# Minibinder variants against a bacterial tetratricopeptide repeat protein

A tryptophan on a loop stood out in the largely helical binding site of this target, a bacterial tetratricopeptide repeat protein. A 67-residue minibinder laid its first helix past that ring and along the site, with its second helix touching the edge. All structures and binding outcomes here were computed, not measured.

Target sequence: MYRLALLVIMMITSNLNAQTESKYETGMLKAFSLWEEQKTEEAVNLFERISSAENENWLPSYYAAQVLILDGFTKLQDSEKLDAQLKRAQNFINDAKTNSKENVEILVMQALLHTVYVASDGAKYGMTLAPKVAQLYEQAYKLDSKNPRVVLNRAEWNIGSARYFGQDTKPFCNEFNKALELFVNFKPESKFHPNWGKERAEQMIKSCN

Starting binder: MSNSAISNILTLLALAIEIAFLFFKLNKPKKGKLTKKEKKKLKKKVKKFQRRLRKRLRQLQRSALKQ

In silico complex, binder last:
Amino acid sequence: MYRLALLVIMMITSNLNAQTESKYETGMLKAFSLWEEQKTEEAVNLFERISSAENENWLPSYYAAQVLILDGFTKLQDSEKLDAQLKRAQNFINDAKTNSKENVEILVMQALLHTVYVASDGAKYGMTLAPKVAQLYEQAYKLDSKNPRVVLNRAEWNIGSARYFGQDTKPFCNEFNKALELFVNFKPESKFHPNWGKERAEQMIKSCN
Amino acid sequence: MSNSAISNILTLLALAIEIAFLFFKLNKPKKGKLTKKEKKKLKKKVKKFQRRLRKRLRQLQRSALKQ
């Protein structure tokens, strides 16, 4: 009786865990596949549905925002089409923030969203959002100076600023090497934790000489 | 989307940052105000980076279609 009950409990718990992870994992993998196929709207809609089912998980909303923000970099010269898309991305960032406070990955994504706004319409957004990009990267760095995406993206913004103001860029080139070292040692906290940017760090190192 | 594909899109980020800082300089109001000639030069730089961005985008689109 006791040994049979233990076997039944083990089988029940194993099946429940496998089924739960299968639904979330399957949904996320499908959303990434849709994104890879360039079905941007379908990918965002699926991430949004997963977020509703995973209402304490910041990752689906984070990725819905990332899809819209990265797509936004391809549309910088069409600010009218961008406006609704970037507002939608901001809503997904806000949702992710409610599920994960002081999350540096979300702060980096917020900074990239502001960068799309400024690059699309500098007359409207430049004076208000460009300083906020700098503030977001400094906030993220203060919270976690060993996050490779924080170091990478902060350095890319700062070298652009230094280059524009005629300042020495060499200190910021050293930051790309630091980012690459952090990427090599970075261990994602979960299967779908953000892990992008290593190849970008390698590219920036080459361009820095 | 793969990390490599994200990195390819992020090559647009450097151009976006250049455009952002040029816009920031053009919209500064006070002392250090740009001359008409300096404003014209900066506006030409903005158009130059915008053209480079369109070229890079077409290159990325062609690469995606080959897959």

A script made each variant from the running best, initially the starting binder. Swap positions always refer to the binder.

## The first helix and its aromatic neighbours

The first variant swapped L to M at position 10, F to W at 23 and K to I at 39. As a result, predicted affinity was lost. Position 10 left the loop tryptophan, target W196, and the bulkier ring at 23 left target A119. Position 39 had no steady contact either way.

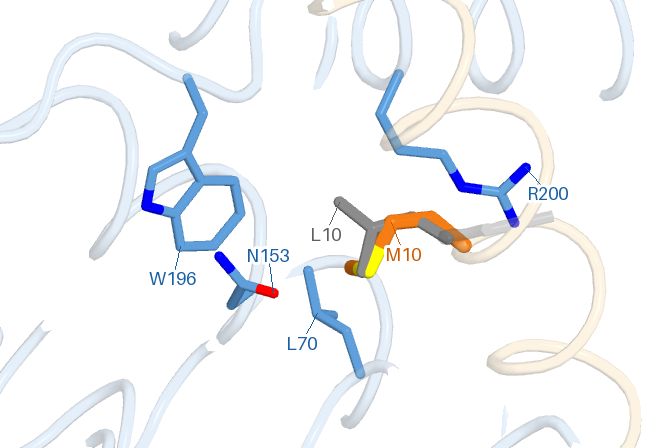
L to M at position 10 near target W196 and R200, with the old side chain gray, the new one orange and target residues blue. The close-ups each come from a single predicted structure, whose polar contacts are dashed; the description keeps to bonds found in a majority of the models.

Predicted binding after N to Q at position 3, L to K at 12 and I to V at 19 was greatly reduced, with no reliable pose. Binder N3 had hydrogen-bonded to the backbone of target N195, and binder L12 had rested on target F73 and T74. A charge probably suited that greasy patch poorly, though no swap was isolated.

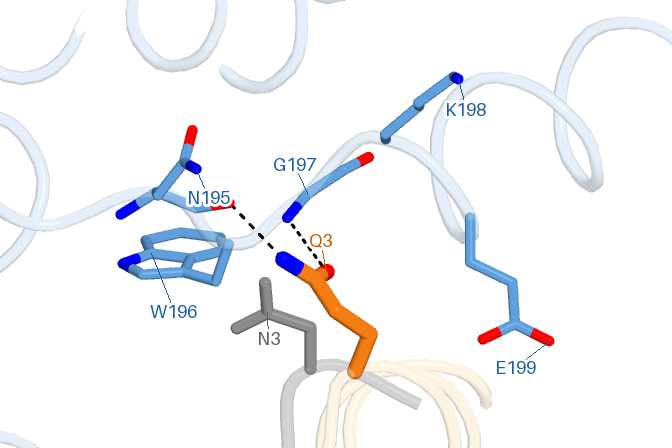
N to Q at position 3, near target N195 and W196.

The variant with L to V at position 13, F to A at 21 and L to V at 53 was predicted to bind far worse and could not be placed with confidence. Each swap shrank a contacting side chain. Binder F21 had lain across target W157, G160, S161, Y164 and F165, a surface alanine could hardly cover.

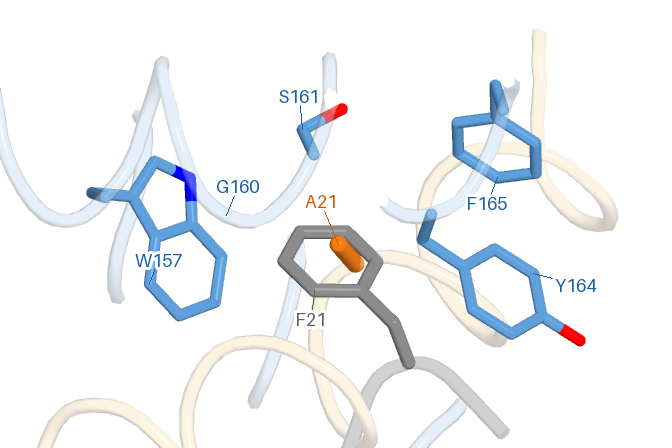
F to A at position 21, near target W157, Y164 and F165.

For I to V at position 17, F to L at 21 and Q to P at 50, predicted affinity declined steeply, again without a credible pose. The first two swaps trimmed side chains that had met target W157. Proline may also have disrupted the second helix near target Q77.

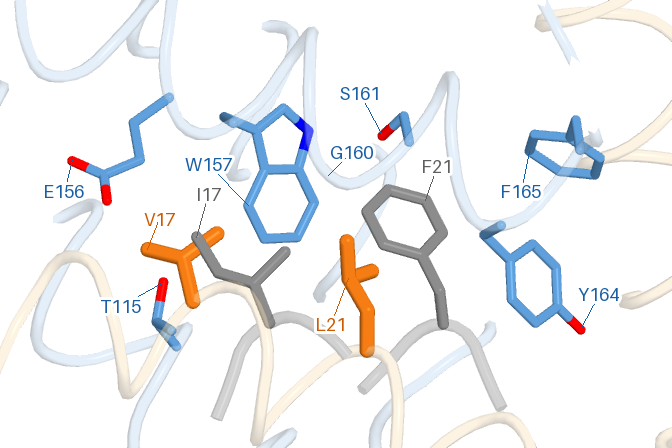
F to L at position 21 and I to V at 17, near target E156, W157 and Y164.

Swapping L to V at position 13, I to L at 19 and L to F at 57 gave a looser predicted binder. The shorter valine kept target F73 but no longer reached L112 or E156, and position 19 lost target A119. Position 57 stayed on target T74, so thinner packing along the first helix was a plausible cause.

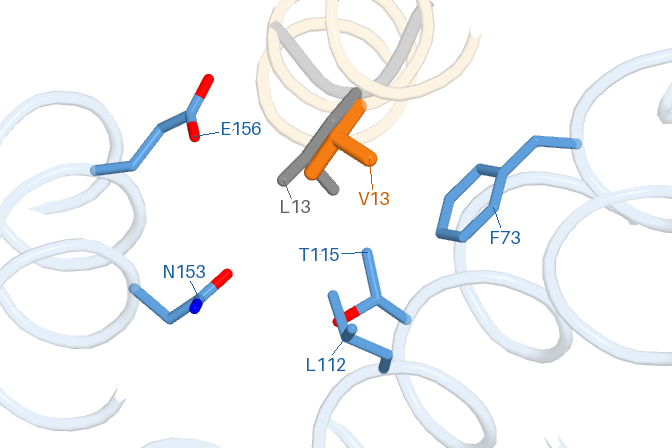
L to V at position 13, near target F73, L112 and E156.

With I to V at position 17, A to D at 20 and F to D at 21, modelled binding was far weaker than in the running best, and no dependable pose emerged. The aspartates replaced residues that had touched target V118 and the aromatic patch around W157, where shedding water from a charge would probably be costly.

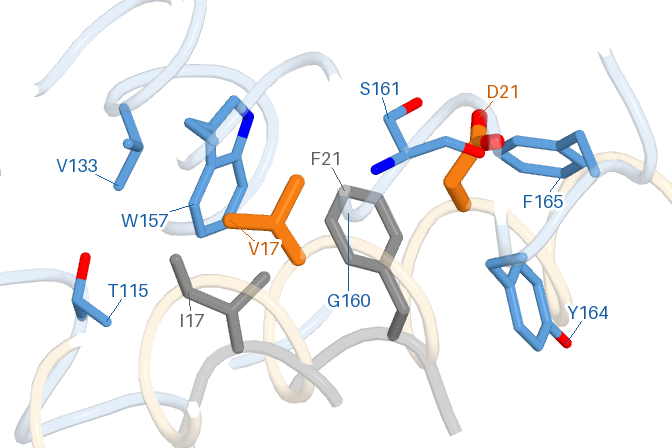
F to D at position 21 and I to V at 17, laid onto the earlier design's pose near target W157, Y164 and F165.

## The W196 loop and the A119 patch

As a result of M to S at position 1, S to D at 7 and Q to Y at 50, predicted affinity was gained, and all three swaps entered the running best. Binder D7 hydrogen-bonded to the target backbone from G197 through R200, extending the serine's hold there. Backbone NH groups at the start of a helix suit a carboxylate, which may have outweighed the like charge of target E199. Binder Y50 packed against target L76 and Q77 and bonded to the A119 backbone, while position 1 gave up target F32 and W35.

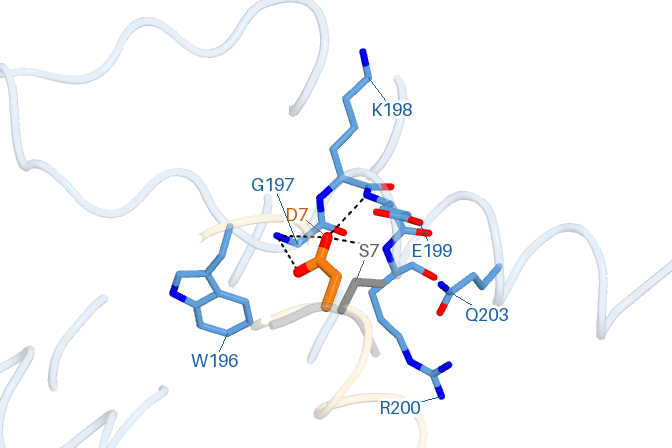
S to D at position 7, near target G197, K198, E199 and R200.

Predicted binding after E to K at position 18, F to W at 23 and K to A at 28 was reduced. The charge reversal removed a salt bridge to target R163, tryptophan again lost target A119, and position 28 left target M127.

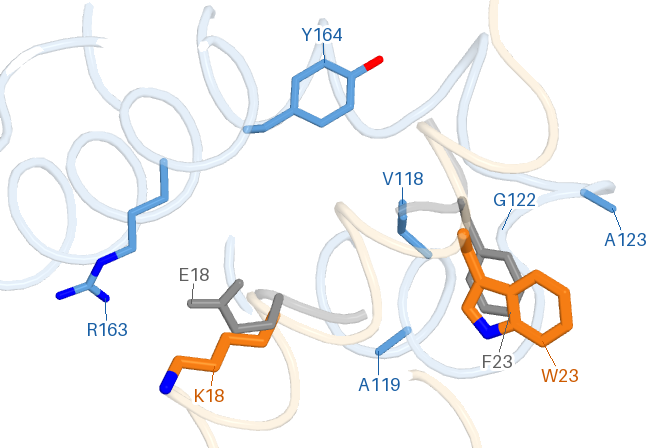
F to W at position 23 and E to K at 18, near target A119, G122 and R163.

The variant with A to H at position 5, A to V at 20 and F to W at 23 was also expected to bind worse. Histidine reached target W35 and Q38, and valine added target A119, while position 23 traded A119 for A123. Binder N3, S4 and D7 lost contacts around the target's W196 loop, suggesting that the added bulk shifted the helix.

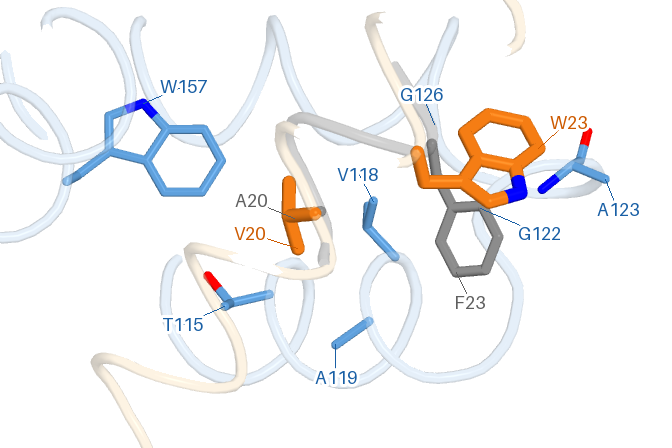
A to V at position 20 and F to W at 23, near target V118, A119 and G122.

## Along the first helix, from W157 to W35

For I to H at position 17, F to L at 49 and R to M at 54, predicted affinity fell sharply, leaving no trustworthy pose. A polar ring replaced the isoleucine that had fitted against target E156 and W157. Methionine could not replicate the arginine's hydrogen bond to target Q77, whereas binder F49 had only grazed the target.

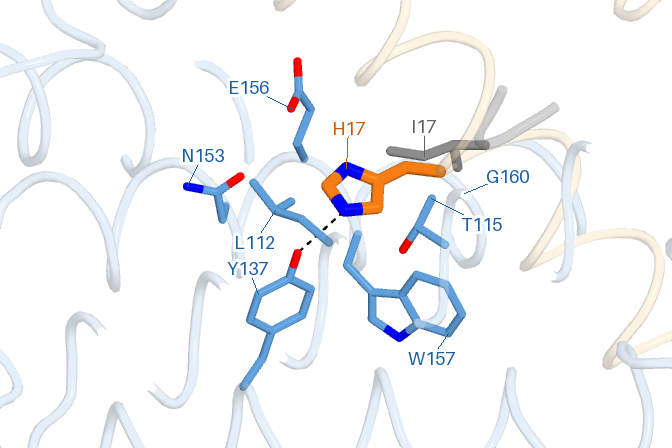
I to H at position 17, near target E156 and W157.

Swapping I to L at position 9, L to M at 22 and K to N at 25 gave a much looser predicted binder. Position 9 still met target L70, and the other two met target Y164, the asparagine with a new hydrogen bond. Some contacts near the target's W196 loop vanished as others formed at W35 and E36, but these did not explain so large a drop.

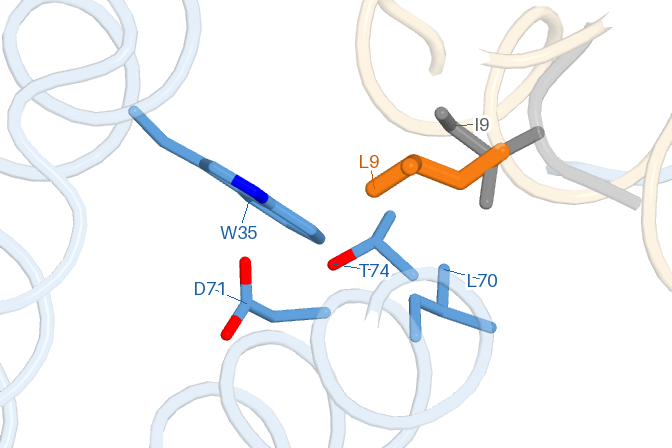
I to L at position 9, near target W35 and L70.

With L to M at position 10, A to V at 20 and F to W at 23, modelled binding was weaker than in the running best. Methionine exchanged target L70 for L112, and binder F24 lost target M127 and P131. As in every variant carrying it, the tryptophan left target A119, so it may have been too large for that spot.

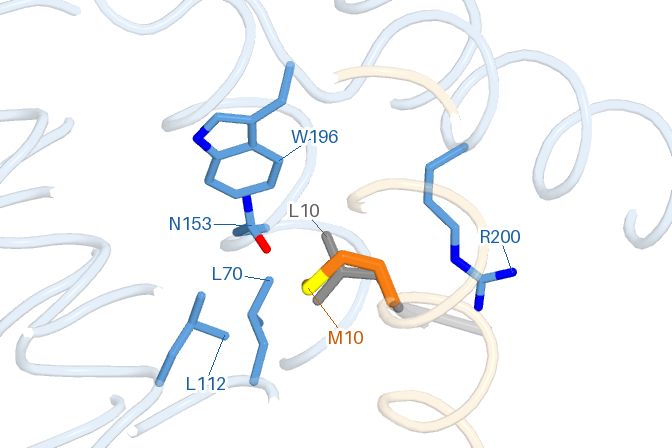
L to M at position 10, near target L70, L112 and W196.

As a result of I to Q at position 9, L to M at 10 and F to L at 24, much predicted affinity was lost. Glutamine hydrogen-bonded to target W35 but set a polar group against target L70. The smaller residue at 24 kept target A130 and gained G126 while losing M127, P131 and F165. Hydrophobic packing probably suffered in both places.

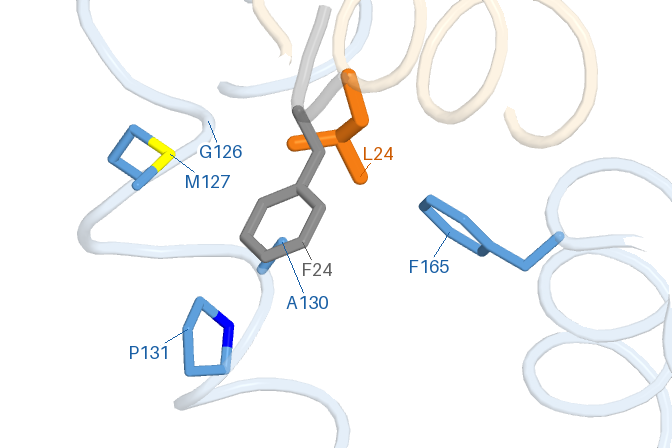
F to L at position 24, near target M127, A130 and F165.

Predicted binding after A to H at position 5, L to M at 10 and L to T at 57 improved, and this variant became the running best. Where alanine had made no steady contact, histidine packed on target W35 and E36 and bonded to the W35 backbone. The flexible methionine reached target L112 while keeping L70 and W196, and threonine stayed on target T74. Both H5 and M10 had appeared in poorer binders, so any benefit seemed to depend on the accompanying swaps.

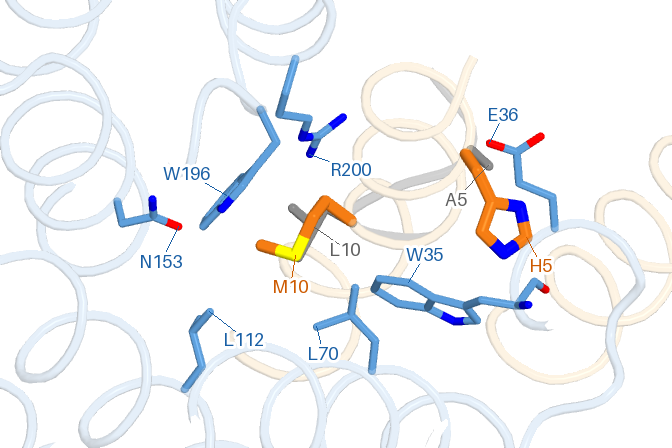
L to M at position 10 and A to H at 5, near target W35, L70, L112 and W196.

## The rim and the second helix

The variant with S to K at position 4, E to K at 18 and Q to K at 61 was predicted to bind about the same and was not kept. The hydrogen bond to target E199 and the salt bridge to target R163 disappeared, suggesting neither was essential. The bond from position 61 to target Q38 used the binder's backbone and survived.

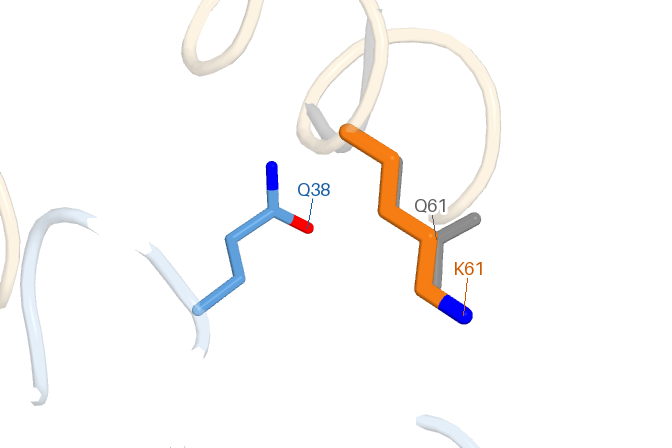
Q to K at position 61, near target Q38.

For H to A at position 5, Y to S at 50 and L to N at 65, predicted affinity declined heavily. Position 5 lost target W35 and E36, and position 50 lost target L76, Q77 and A119, probably because both replacements were too short. Position 65 only brushed target Q38, before and after.

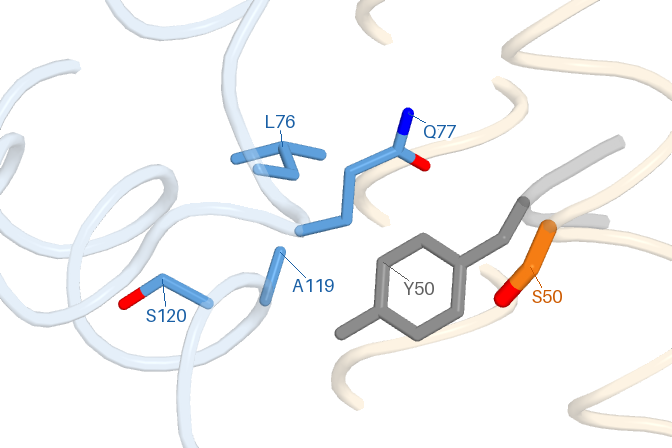
Y to S at position 50, near target L76, Q77 and A119.

Swapping A to Q at position 14, F to M at 24 and Y to Q at 50 made the binder neither tighter nor looser in the prediction, so the running best stood. Binder Q14 hydrogen-bonded to target E156 and R163, and binder Q50, unlike serine, still reached target Q77. Position 24 moved from target M127 and Y164 to G126 and A130. Gains and losses may have cancelled.

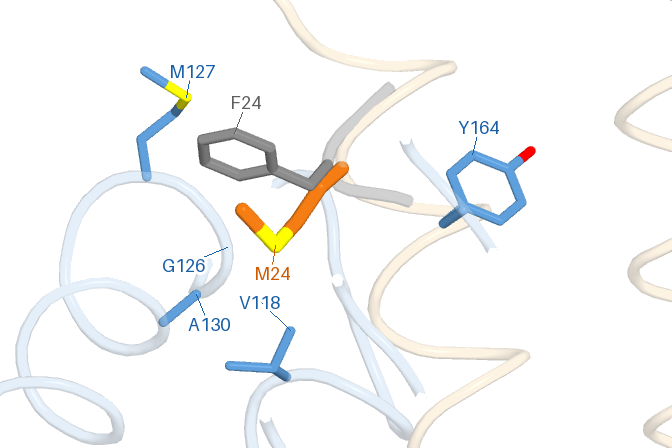
F to M at position 24, near target G126, M127, A130 and Y164.

## The whole interface

The best design had a confidently modelled interface and was predicted to bind better than the start. It carried M to S at position 1, A to H at 5, S to D at 7, L to M at 10, Q to Y at 50 and L to T at 57.

Final binder: SSNSHIDNIMTLLALAIEIAFLFFKLNKPKKGKLTKKEKKKLKKKVKKFYRRLRKRTRQLQRSALKQ

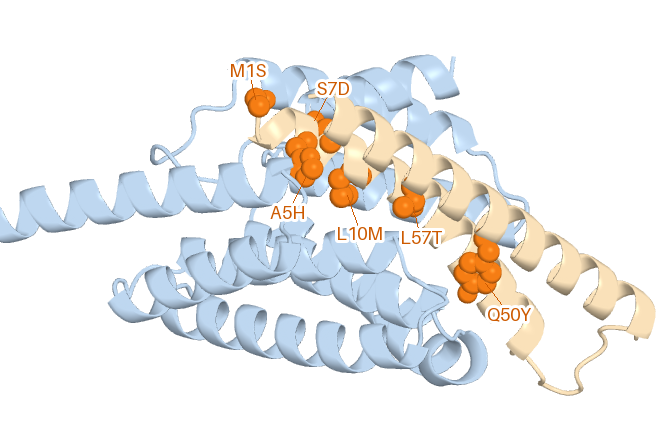
The final complex, with the target pale blue, the binder pale orange and side chains that differ from the start as orange spheres.

Although no swap was tested alone, the predictions favored a closely fitted hydrophobic face on the binder's first helix. It comprised I9 and M10 on target L70, L12 and L13 on target F73, and I17 and F21 on target W157. A small A20 faced target V118, and F23 met target A119.

Around that face, they favored aspartate at 7 for the target backbone from G197 to R200, and histidine at 5, alongside methionine at 10, for target W35. Position 50 appeared to need a side chain long enough to reach target Q77, such as tyrosine or glutamine. Binder positions 4, 18 and 61 tolerated lysine together. The predictions disfavored variants that shrank 13, 17 or 21, put charged or polar groups into the hydrophobic face, or enlarged 20 or 23.